The starting design was an 85-residue minibinder that lay against its target, a bacterial polymerase nucleotidyl transferase domain-containing protein, mainly through its second and third helices and the loop between them.

Target sequence: MVEKKIKRIIQKFVAILLDKGVRIEQVILYGSYASGNINPYSDIDIAIISPDFGNDKFEESKLLLQTAWRVDPRLQPVPISSESFAKNSWIPLFHQIKEYGIEIKAA

Starting binder sequence: HETPVEAIRKLLDAGDTKRAEILANVQFSDPPNPSDEQKRLVIRLSALFKELLALEKAGEVDAANRVRKQVMPVIDRLDAIKQAQ

Modelled complex:
Amino acid sequence: MVEKKIKRIIQKFVAILLDKGVRIEQVILYGSYASGNINPYSDIDIAIISPDFGNDKFEESKLLLQTAWRVDPRLQPVPISSESFAKNSWIPLFHQIKEYGIEIKAA
Amino acid sequence: HETPVEAIRKLLDAGDTKRAEILANVQFSDPPNPSDEQKRLVIRLSALFKELLALEKAGEVDAANRVRKQVMPVIDRLDAIKQAQ
């Protein structure tokens, strides 16, 4: 379903986050690569679900983007609090991720 | 020292709507203990970005510009609510 190359890019990014000490509960691919509506300029949209996120969302996003840029410039990561993701399905982004996303295993 | 709202505005003005959407979602889509107004604005913001991205992809420049003008007022209101708590 998801191209092996795309999975490896995501897994490389996740490995770097794990090395930095980020606890990761889920990694969920969404958007164009999850729907299969892909062109050469499509972003690789990934949600990183972690209990470590939610305190300073702007700085957390900058950390993820800086890390992603070193792996593949198409990566567009979003840091999401584990607690909020579990509780707040009314949020349109979380609904999209839950309904149409593809979970990527870290190993 | 750039604020999240300033960063979003600059991205929208530069036509980088996807990154503006990502940053706006990170900053505003998940408020703690949200009021009904905050929920409505978050839902509206999501709909505006979805429409804007679709219009840009379709090359509908004038329609895209009209929708783009509606984005920052929603962000400004969400920011104002966040700062007041």

The binder's first two helices met the target's F58, and the second continued across Q76, P79 and L93, with binder K18 forming a salt bridge to target D45. The loop reached the target's K57, S84 and N88, while the third helix covered target W90 and P92. All structures and binding effects here were computed, not measured, and reflect how a prediction model judged the interface.

The first candidate was V42W, in the third helix, where valine rested against target W90. Computed binding went down sharply. No reliable bound arrangement emerged, possibly because a second bulky ring could not fit beside W90.

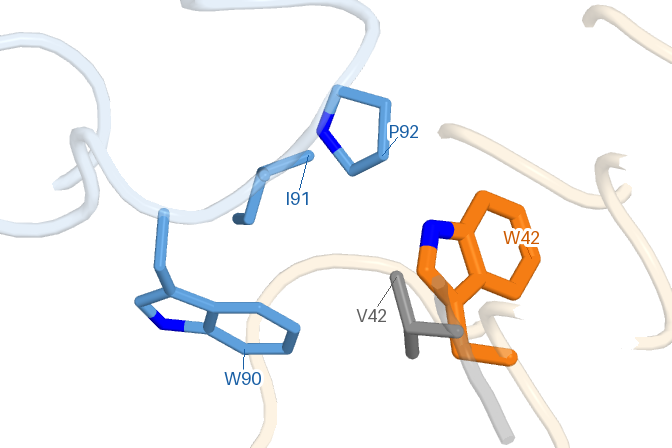
V42W near target W90, I91 and P92, with the old side chain gray, the new one orange and target residues blue. Each close-up shows one of several predicted models, with close polar atoms joined by dashes; some don't hold up in repeat predictions, and the text doesn't count them.

The next candidate combined E21M, at a second-helix position without lasting target contact, and I43M, where third-helix isoleucine touched target P92. The modelled interaction got stronger, and this became the running best. Binder M21 stayed out of contact and M43 kept P92, while binder K18 gained a salt bridge to target D43 and binder V26 left target S61. Flexible methionine may have fitted the proline ring better, but this comparison could not separate the two swaps.

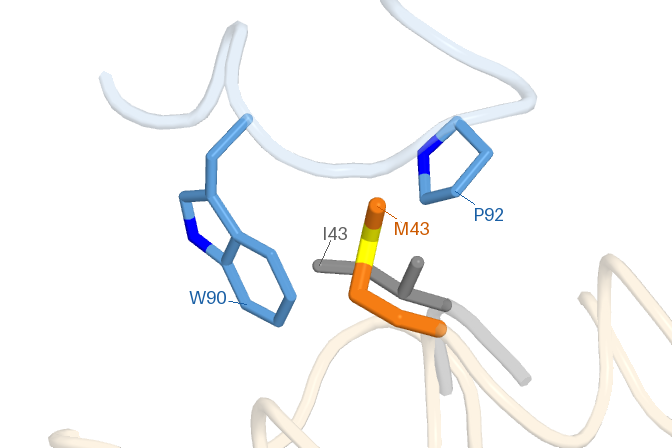
I43M beside target W90 and P92.

P4K replaced a first-helix proline that lay against target F58. The swap was computed to be strongly unfavorable. Lysine still reached F58 and binder V26 regained target S61, but the binder's A7, V26 and M43 lost their contacts with target F58, P79 and P92, respectively. The longer side chain may have nudged the whole binder out of position.

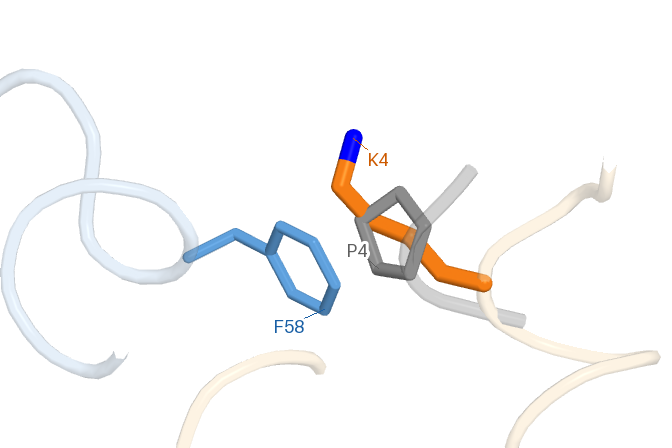
P4K beside target F58.

D30E lengthened a loop aspartate that hydrogen-bonded to the target's K57 backbone, S84 and N88 and nestled against its I91 and F94. Computed binding fell steeply. The model could not place the binder with confidence, suggesting that this polar network had no room for an extra carbon, even with the charge preserved.

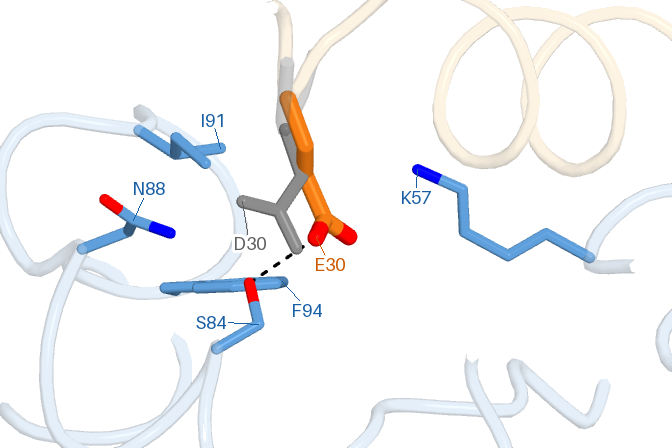
D30E among target K57, S84, N88, I91 and F94.

In the same loop, S29M replaced a serine that only grazed target W90 and I91. The modelled interaction became much weaker. Methionine made the same faint contacts, and binder V26 picked up target S61. These contacts did not explain the loss, though the loop might have needed a small or polar residue here.

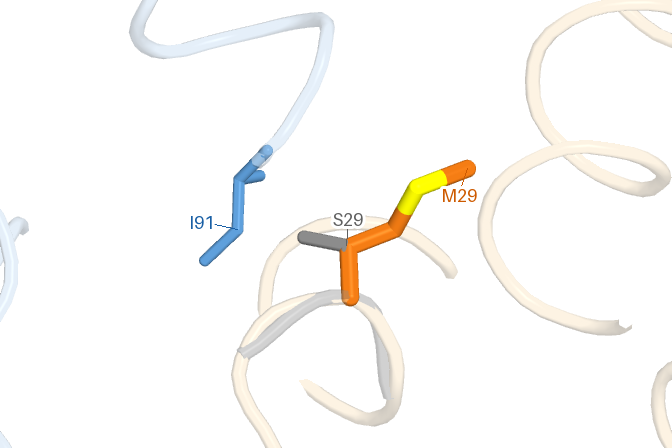
S29M near target I91.

E60Q removed a charge from a binder loop position with no persistent target contact. Computed binding was essentially unchanged, and the swap was not kept. Glutamine also stayed clear of the target, which probably explained the lack of effect.

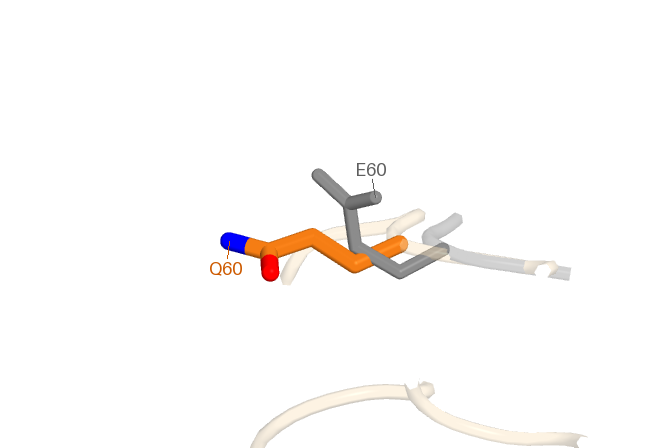
E60Q, with no target residue close enough to draw.

P34R exchanged the loop proline that sat against target W90. This was computed to be highly unfavorable. No dependable complex was predicted, perhaps because arginine gave up both the ring-to-ring packing and proline's restraint on the loop.

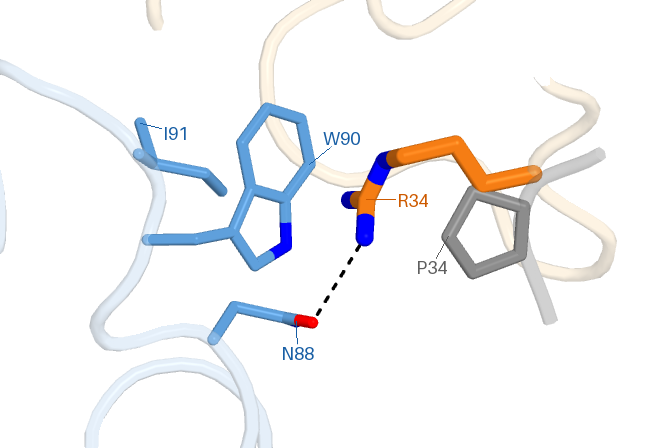
P34R near target N88, W90 and I91.

D30N put a neutral amide in place of the aspartate bonded to the target's K57 backbone, S84 and N88. The modelled interaction weakened greatly. Asparagine kept target S84, N88 and I91 but lost K57 and F94. New contacts, from binder I22 to target V78 and from binder Q27 to the K57 backbone, did not compensate. Taken with D30E, this suggested that the site needed both aspartate's length and its charge.

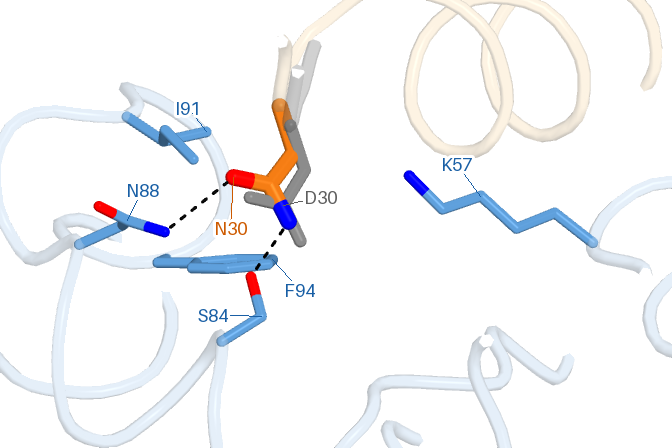
D30N among target K57, S84, N88, I91 and F94.

Q27K changed a second-helix glutamine that brushed target K57 and F58. Computed binding dropped a long way. The lysine held no stable target contact, and its positive charge was plausibly unwelcome beside K57.

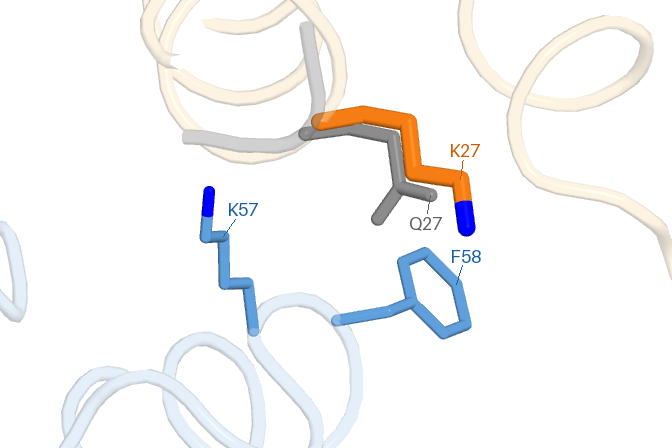
Q27K near target K57 and F58.

L23Q made a second-helix residue polar where leucine had leaned on target F58. The swap was computed to be favorable and was carried into the running best. Glutamine still touched F58. Binder R19 gained a salt bridge to target D43 and binder Q27 bonded to the target's K57 backbone, although binder D30 lost its bond to target N88. The benefit may have come from a small resettling of the helix.

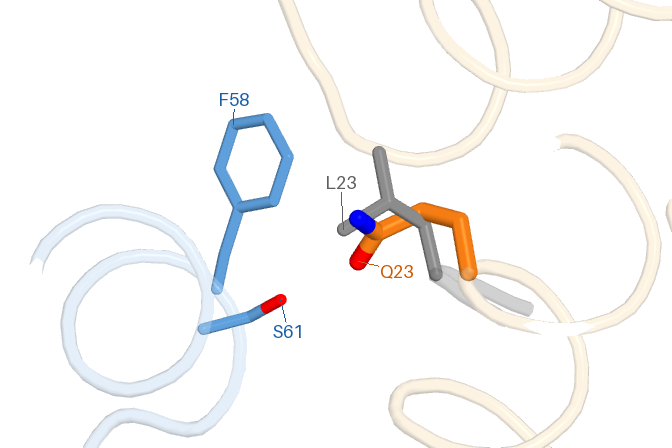
L23Q near target F58 and S61.

The following candidate paired R19L with D30N. The second-helix arginine had bridged to target D43, and the aspartate had bonded to the target's K57 backbone and S84 while touching I91 and F94. Computed binding went far down. The model found no convincing placement. Both swaps removed a charge from the interface, but D30N had already been damaging alone, so the share due to R19L remained unknown.

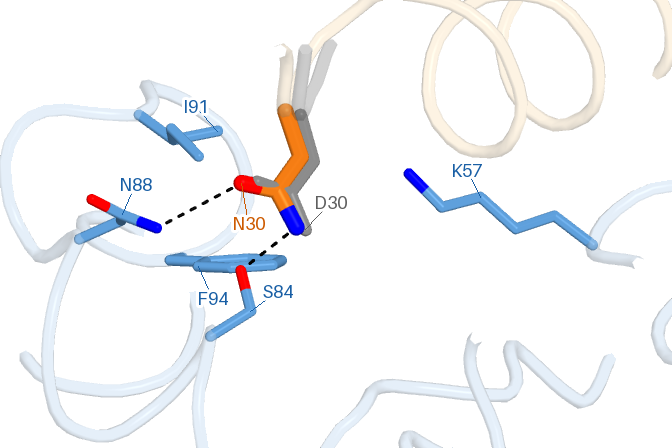
D30N, one of the paired swaps, among target K57, S84, N88, I91 and F94.

M43I restored the original isoleucine where the binder's methionine touched target P92. The modelled interaction got weaker. Isoleucine contacted both W90 and P92, and binder V26 regained target S61, but the binder's A7, V26 and Q27 lost their links to target F58, V78 and the K57 backbone, respectively. With M21 still present, this reversal supported a benefit from methionine itself, perhaps because an unbranched chain let the rest of the binder sit better.

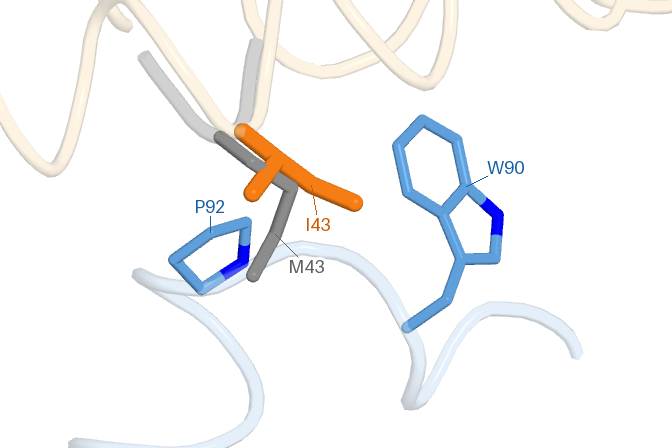
M43I beside target W90 and P92.

Q27I replaced the glutamine that by then hydrogen-bonded to the target's K57 backbone and lay against K57 and F58. Computed binding went up, giving a new running best. Isoleucine kept both packing contacts without the hydrogen bond. A nonpolar side chain likely suited the F58 ring and the hydrocarbon stem of K57, whereas lysine had brought a like charge.

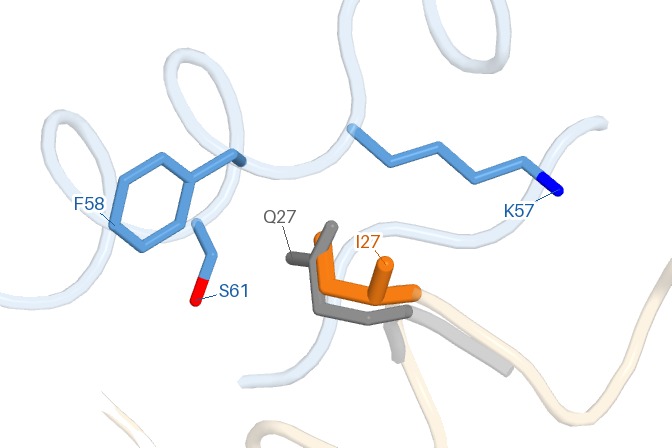
Q27I near target K57, F58 and S61.

P4W put an aromatic residue in place of the proline touching target F58. It was computed to be very unfavorable. Tryptophan still contacted F58, and the contacts offered no clear explanation. Together with P4K, it hinted that proline's compactness or its shaping of the helix start mattered.

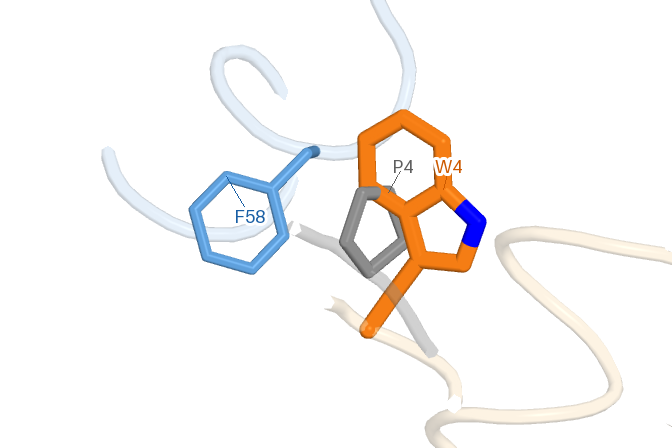
P4W beside target F58.

V26N altered a second-helix valine seated against target K57, V78 and P79. The modelled interaction became far weaker. Asparagine traded that packing for a hydrogen bond to target S61, while the binder's A7, I22 and Q23 lost their contacts with target F58, Q76 and S61, respectively. One polar bond apparently could not replace a nonpolar fit at this central position.

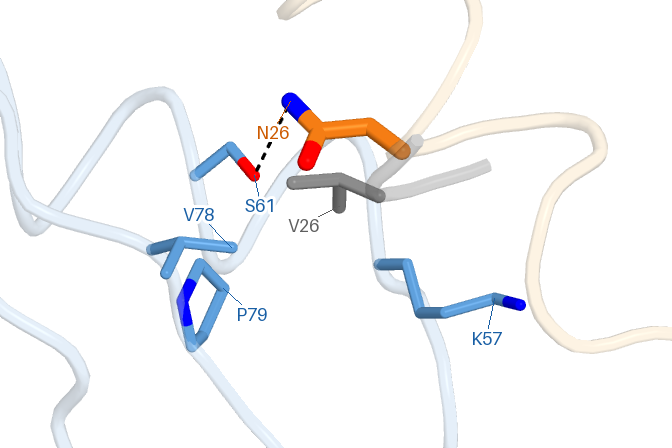
V26N among target K57, S61, V78 and P79.

S29I replaced the loop serine that lightly touched target W90 and I91. Computed binding declined heavily. Isoleucine packed against target I91 and L93, and binder V26 reached target S61, but binder R19 lost its salt bridge to target D43 and binder Q23 its bond to S61. As with methionine, a larger nonpolar residue may have disturbed how the loop sat.

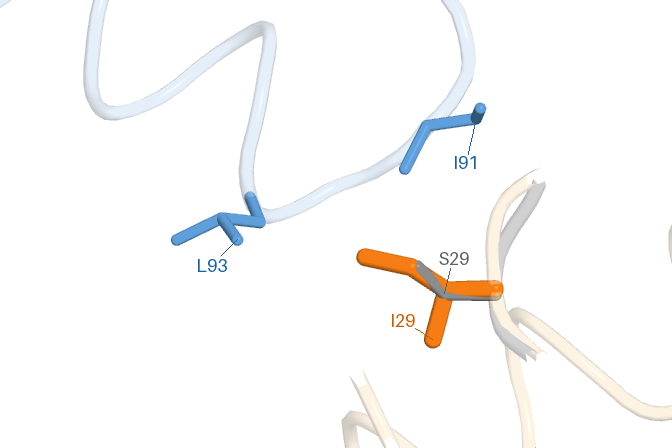
S29I near target I91 and L93.

The best design overall was the Q27I candidate, which also carried E21M, L23Q and I43M. Its interface was confidently predicted, and its computed binding was far stronger than the starting design's.

Final binder sequence: HETPVEAIRKLLDAGDTKRAMIQANVIFSDPPNPSDEQKRLVMRLSALFKELLALEKAGEVDAANRVRKQVMPVIDRLDAIKQAQ

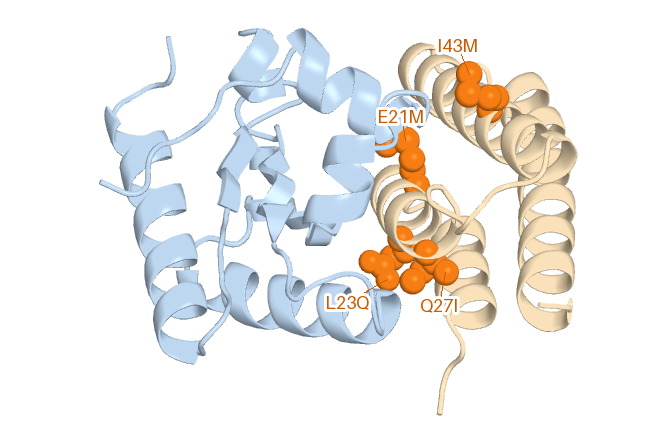
The final complex, with the target pale blue, the binder pale orange and side chains that differ from the start as orange spheres.

Against this target, the predictions favored a short, negatively charged aspartate at binder position 30, bonded to the target's K57 backbone, S84 and N88. They favored compact nonpolar residues around target K57, F58, V78 and P79, supplied by the binder's P4, A7, V26 and I27. Binder position 23 preferred glutamine to leucine, and in the final model it hydrogen-bonded to target S61. At target W90 and P92, the preferred binder residues were P34, V42 and flexible M43. The binder's K18 and R19 offered positive charges to the target's acidic D43 and D45, though neither was tested alone.

The predictions argued against lengthening or neutralizing binder D30, placing lysine at 27 or asparagine at 26, replacing either contact proline with a larger residue, and adding bulk at 29 or 42. Extra contacts were a poor guide on their own, since several swaps gained them while computed binding fell.